A protein surface that mixes methionine and leucine with arginine and acidic residues poses a problem of balance: a binder must cover the nonpolar atoms without stripping water from charges it cannot pair. The largely helical site considered here, on a lytic transglycosylase domain-containing protein from Betaproteobacteria, was such a surface.

Target sequence: MIDFTPLIQQCAPQVALATMQAVIRTESGFNPLAINVNGGNRLARQPNSPAEAISWAQWLIERGYSVDVGLMQINSANLRRLGLNAADAFEPCNNLKLGAAILTDNYRRTVKQGSRGDMALLRALSAYNTGDFERGMRNGYVHAVMRASRQTTSPANAIAPPLLGKRSASRTKPAHAVATPTPTTTTAAVSPHTAGSEIAGFNSISAF

The starting design was a 77-residue minibinder that met the site with two helices: SEEEAEEEVEEAEAKFLELYREFKEFLDEMEEEEERLRRTGRATEEAAEERERLIDERWAQLLKAYEEYQRAMKEAA

All structures and outcomes were computed rather than measured, and reflect a model's prediction of binding. Each variant was made from the parent, meaning the best design up to that point. Changes always refer to the binder, and residues numbered above 77 always belong to the target.

The first variant, Y20A/W59F, altered an aromatic residue on each helix. Binder Tyr20 had rested against target Asp118, Leu122 and Met146, and Trp59 against Met137, Val142 and His143. The variant ranked far lower than the parent. No reliable binding arrangement emerged, plausibly because the smaller side chains covered too little nonpolar surface.

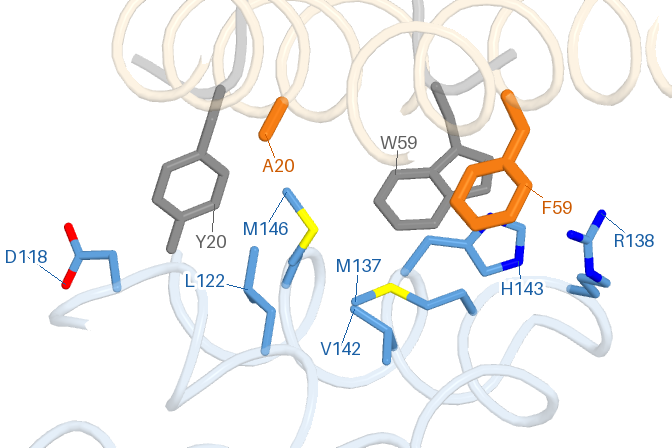
Y20A and W59F near target Leu122, Met137, His143 and Met146, with old side chains in gray, new ones in orange and target residues in blue. The close-ups each come from a single predicted structure, whose polar contacts are dashed; the text goes by what most predictions agree on, which may be fewer bonds.

In Y20R/E52A/L63F, Tyr20 was replaced along with Glu52, which formed a salt bridge to Arg147, and Leu63, which touched Met137. This combination was computed to be strongly unfavorable. The binder shifted to another location, with Arg20 against target Cys93 and Phe63 against target Ile2, Phe4 and Pro92. A charge beside Leu122 and Met146 may have helped dislodge it.

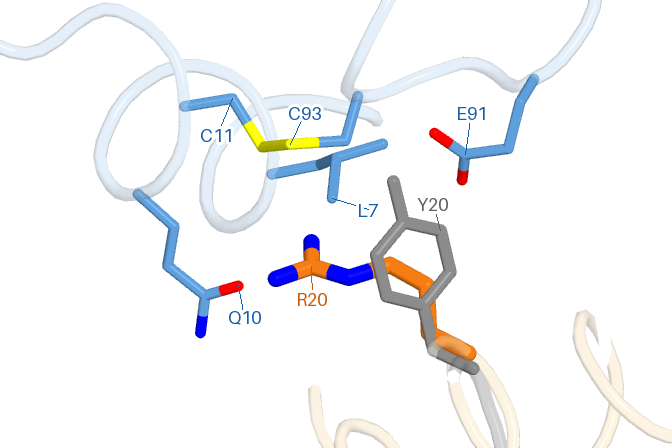
Y20R near target Cys11, Glu91 and Cys93, with the old binder laid onto the new pose.

F16L/L63R changed Phe16, which lay on Met119 and Leu122, and Leu63, the neighbor of Met137. A large destabilization was predicted, and the binder could not be placed with confidence. Either the lost ring or the charge introduced beside methionine could have been responsible.

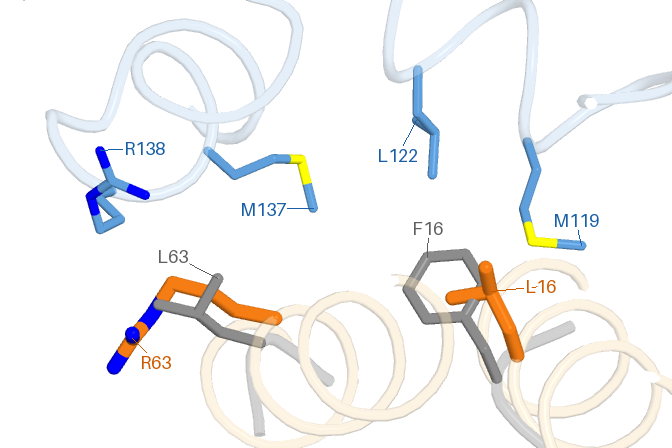
F16L and L63R with target Met119, Leu122, Met137 and Arg138.

E13W/L27W put tryptophan in place of Glu13, the salt-bridge partner of Arg116, and Leu27, which contacted Met146 and Arg150. It ranked far lower and gave no dependable model of the complex. The missing ion pair and the added bulk were both possible causes.

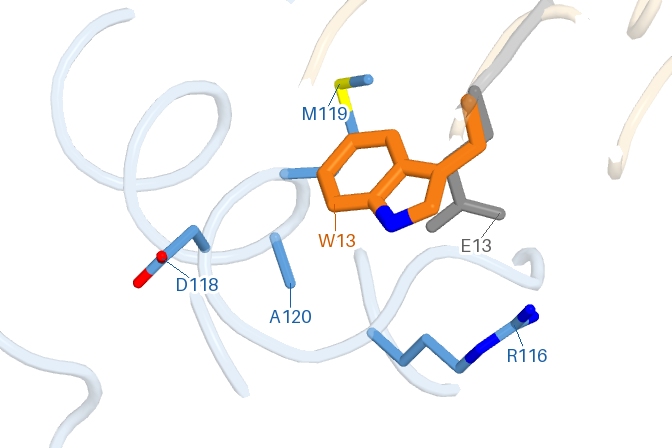
E13W near target Arg116, Asp118 and Met119, with the variant laid onto the parent's pose.

W59M/Y69E/Q70F altered the second helix, where Trp59 covered the patch around Val142, Tyr69 touched Met119, and Gln70 hydrogen-bonded to Glu134. The changes were predicted to destabilize the complex severely. The binding geometry became uncertain, perhaps because a flexible methionine and a charged glutamate were poor substitutes for broad rings.

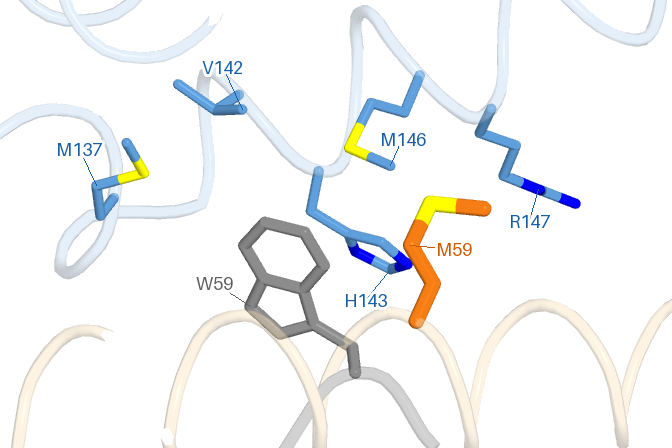
W59M with target Met137, Val142 and His143.

L27W/Y69V replaced the leucine beside Met146 and Arg150 and the tyrosine beside Met119. The ranking was essentially unchanged, and the starting design remained the parent. Trp27 reached His143 and Arg147 as well, Val69 still met Met119, and binder Ile55 lost contact with Arg147. Tryptophan could thus be accommodated at position 27, which cast suspicion on E13W in the earlier pair.

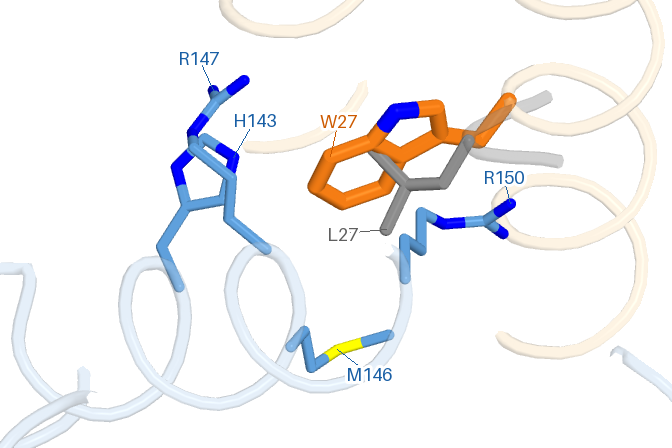
L27W with target His143, Met146, Arg147 and Arg150.

Y20F/Q70V/M73R changed Tyr20, on Asp118, Leu122 and Met146; Gln70, bonded to Glu134; and Met73, which only grazed Gln113. This variant ranked higher and became the parent. Phe20 kept the tyrosine's partners, suggesting that the hydroxyl was dispensable, while Val70 made only slight contact. Arg73 hydrogen-bonded to Ser115 and the Gln113 backbone, despite the nearby positive charge of Arg123. These bonds may have helped, although no change was tested alone.

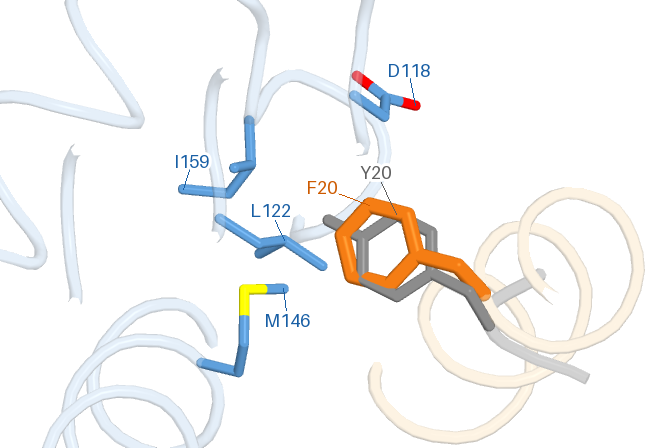
Y20F with target Asp118, Leu122 and Met146.

Next came F16E/E31M/L63V, at positions that had contacted Met119 and Leu122, Arg150, and Met137, respectively. It was computed to be highly unfavorable, with no well-defined complex. Burying a carboxylate among nonpolar groups is costly, so F16E was a likely contributor.

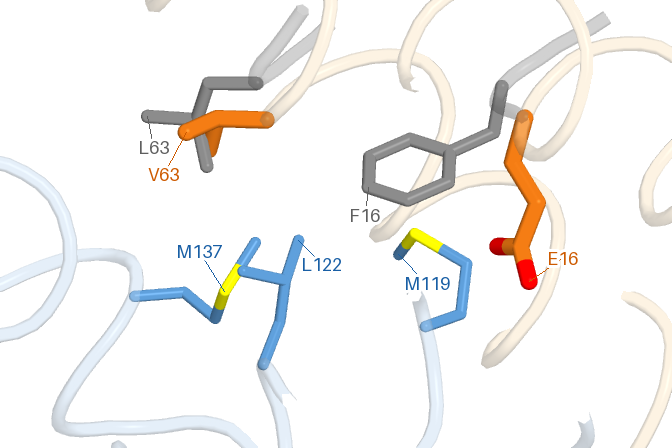
F16E and L63V with target Met119, Leu122 and Met137.

F23Y/E75A added a hydroxyl to Phe23, which leaned on Met146, and shortened Glu75, which had no lasting target contact. The prediction was neutral, and neither change was kept. Tyr23 and binder Asp56 both gained hydrogen bonds to His143, but these may have merely repaid the cost of displacing water.

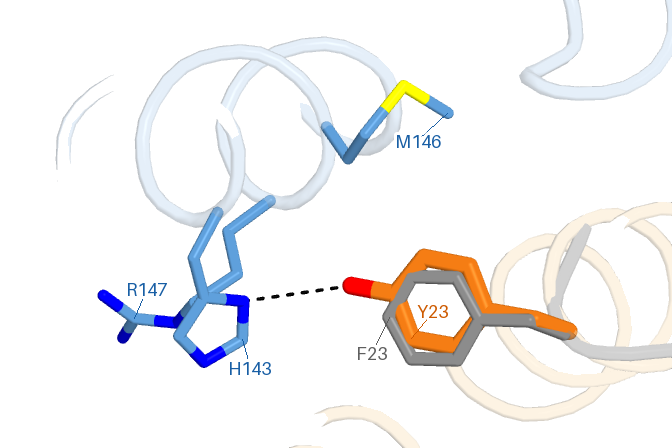
F23Y with target His143, Met146 and Arg147.

In F16A/L27Y/D56S, the residues replaced were Phe16, on Met119 and Leu122; Leu27, on Met146, Arg150 and Ala156; and Asp56, paired with Arg147. The variant ranked much lower. Ala16 scarcely reached Met119 and Ser56 had no steady partner, while Tyr27 lay against Arg147 and Arg150 but left Met146. Reduced nonpolar coverage and the lost ion pair offered a reasonable explanation.

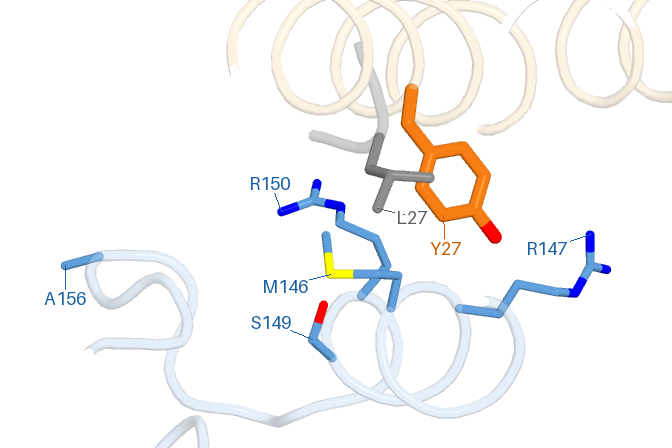
L27Y with target Met146, Arg147, Arg150 and Ala156.

E52D/Y66F shortened Glu52, which bridged Arg147 and Arg150, and removed the hydroxyl of Tyr66, which sat on Met119 and Met137 and hydrogen-bonded to Arg123 and the Phe133 backbone. The pair was predicted to stabilize the complex and was carried forward. Asp52 preserved both salt bridges, and Phe66 nestled among Met119, Arg123, Glu134 and Met137. The hydroxyl may have cost more to bury than its bonds returned, though the shorter acid could also have contributed.

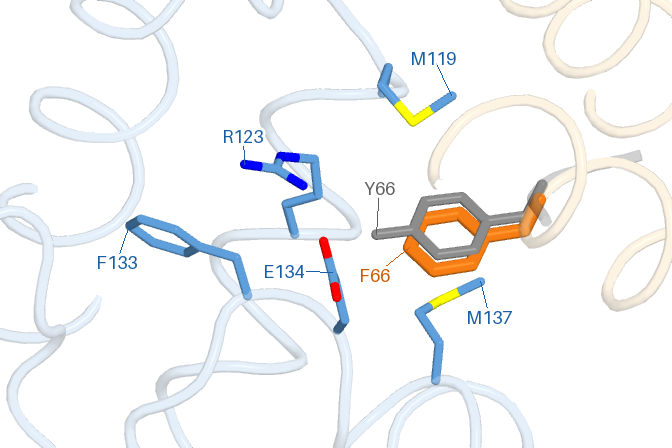
Y66F with target Met119, Arg123, Phe133, Glu134 and Met137.

E35F/R38L made nonpolar substitutions at Glu35 and Arg38, neither of which consistently touched the target. The variant ranked about level with the parent and was set aside. The new side chains also found no steady partner, presumably because they lay outside the interface.

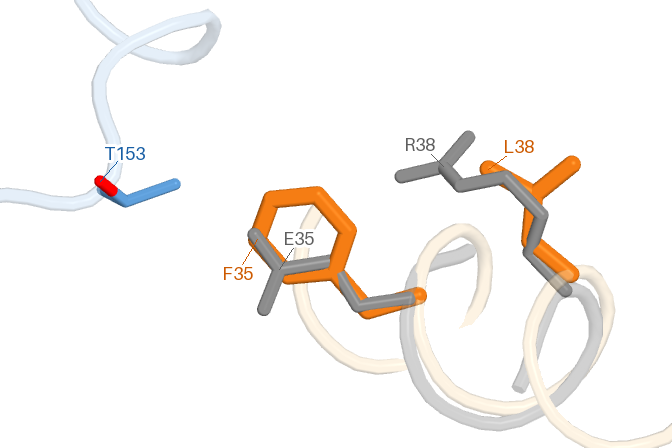
E35F and R38L with target Thr153.

F23Y/E32A/E34K changed Phe23, beside Met146; Glu32, which lacked a regular contact; and Glu34, which paired with Arg150. It was computed to be favorable and became the parent. Tyr23 lay against His143 and Met146 and, like Asp56, hydrogen-bonded to the histidine, whereas Ala32 and Lys34 made no persistent contact. Because the same bonds had brought no gain earlier, the contacts did not fully explain the result. The binder's altered charge or the different parent may have mattered.

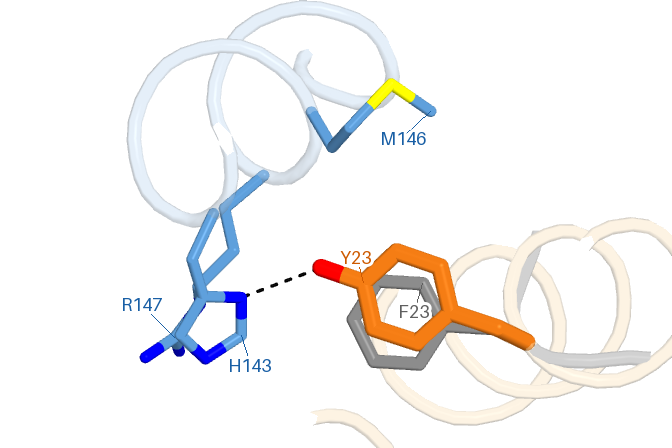
F23Y near target His143, Met146 and Arg147, with the old binder laid onto the new pose.

K24T/E31G/F66Q replaced Lys24, which paired with Asp118 and lay along Met146 and Arg150; Glu31, which brushed Arg150 and Gln151; and Phe66, between Met119 and Met137. The ranking fell sharply. Thr24 hardly reached the target, and Gln66 kept the methionines but lost Arg123 and Glu134. Beyond these losses, glycine may have weakened the first helix.

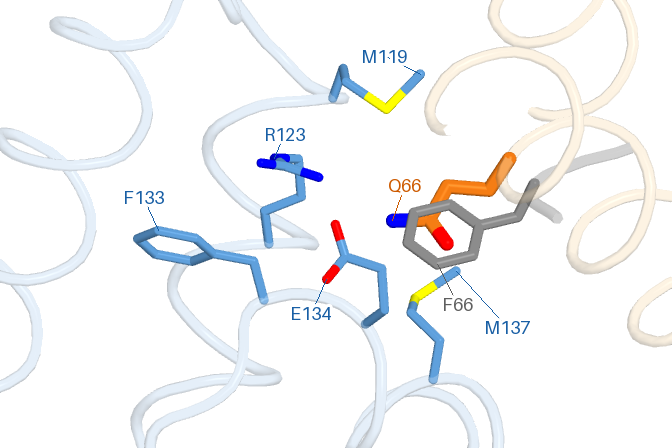
F66Q with target Met119, Arg123, Glu134 and Met137.

D52S/L63I/F66L changed the same phenylalanine together with Asp52, paired with Arg147, and Leu63, on Met137 and Arg138. The computed effect was unfavorable. Ser52 offered Arg147 a hydrogen bond in place of a salt bridge, and Ile63 and Leu66 each retained only Met137. The aliphatic replacements apparently filled the site less completely.

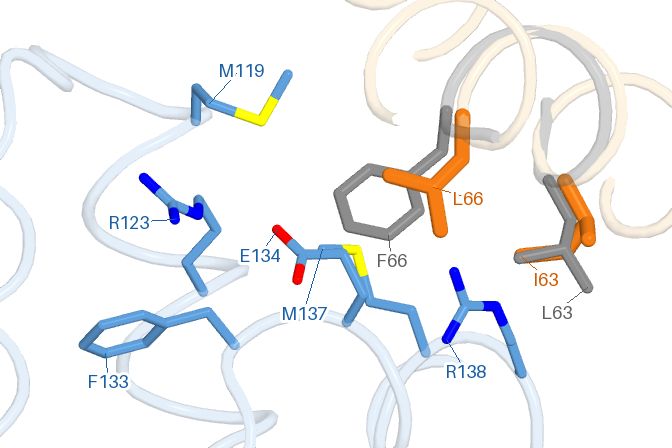
F66L and L63I with target Met119, Arg123, Met137 and Arg138.

F66Y/E67D restored the hydroxyl on the ring beside Arg123 and Glu134 and shortened Glu67, the partner of Arg138. This variant ranked lower. Tyr66 hydrogen-bonded to Arg123 and Glu134 and Asp67 kept its salt bridge, but binder Phe16 lost Met137 and Val70 lost Glu134. Both comparisons of the two rings thus pointed toward phenylalanine, although each included a second change.

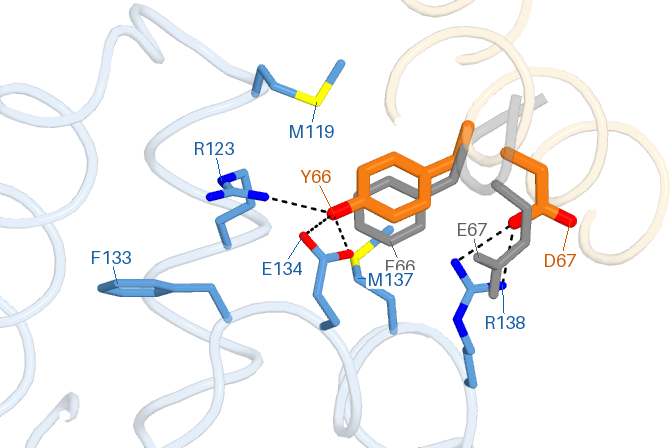
F66Y and E67D with target Arg123, Glu134, Met137 and Arg138.

L27W/L63A/E67F altered Leu27, on Met146, Arg147 and Arg150; Leu63, on Met137 and Arg138; and Glu67, paired with Arg138. It was predicted to destabilize the complex greatly. Trp27 touched only Arg150, and Tyr23 parted from His143. Ala63 barely reached Met137, while Phe67 covered Met137 and Arg138 without an ion pair. Since Trp27 had once been tolerated, the other changes may have been responsible, or it may have fitted poorly beside Tyr23.

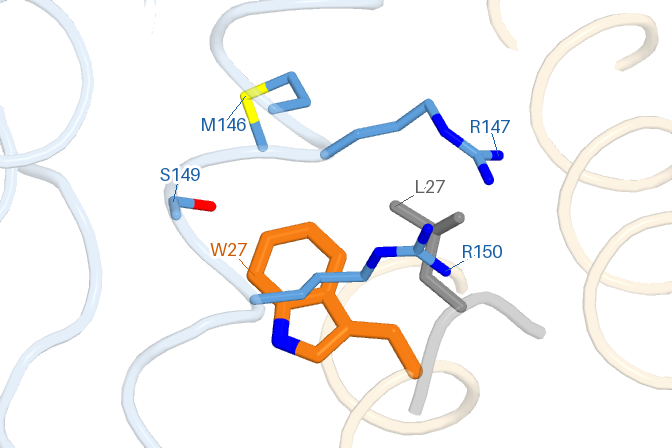
L27W with target Met146, Arg147 and Arg150.

L27N/F66H placed polar side chains where leucine had contacted Met146, Arg147 and Arg150 and phenylalanine had spanned Met119 and Met137. The variant ranked far below the parent. Asn27 kept only Arg150, His66 lost Met119 and Arg123, and Tyr23 again separated from His143. Poorer coverage of the methionines was a likely cause.

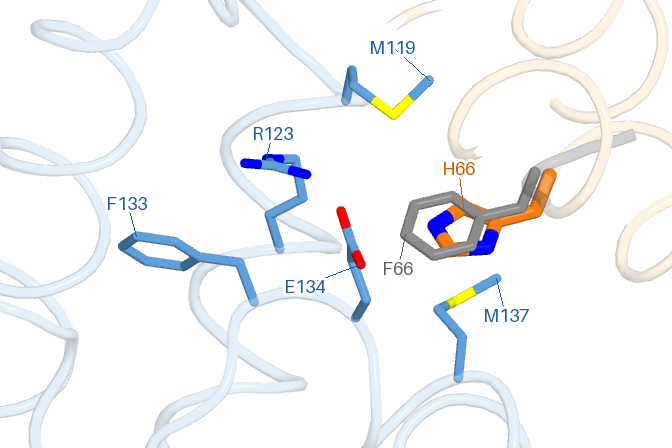
F66H with target Met119, Arg123, Glu134 and Met137.

The best design overall carried Y20F/F23Y/E32A/E34K/E52D/Y66F/Q70V/M73R. It ranked far higher than the starting design, and its interface was predicted with confidence.

Final sequence: SEEEAEEEVEEAEAKFLELFREYKEFLDEMEAEKERLRRTGRATEEAAEERDRLIDERWAQLLKAFEEYVRARKEAA

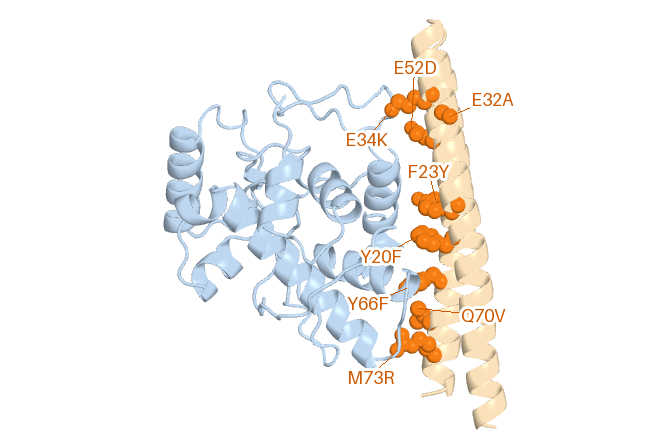
The final complex, with the target in pale blue, the binder in pale orange and side chains that differ from the start as orange spheres.

For this target, the predictions favored large nonpolar side chains over Met119, Leu122, Met137, Val142 and Met146. Binder Phe16, Phe20, Trp59 and Phe66 supplied the rings, and Leu27 and Leu63 completed the surface. Polar groups were accommodated around it. Glu13, Asp28, Asp52 and Glu67 paired with Arg116, Arg150, Arg147 and Arg138, respectively, and Lys24 with Asp118. Tyr23 and Asp56 hydrogen-bonded to His143, and Arg73 to the loop bearing Gln113 and Ser115.

The predictions disfavored combinations that shrank the rings at positions 16, 59 or 66, put charged or strongly polar groups into the nonpolar center, or removed the acids at 13, 52 or 67. Added nonpolar surface outside the interface brought no computed benefit, and extra hydrogen bonds did not guarantee one. Because every variant combined changes, these preferences remain inferences at any single position, but together they favor keeping the methionines covered and pairing the charges at the rim.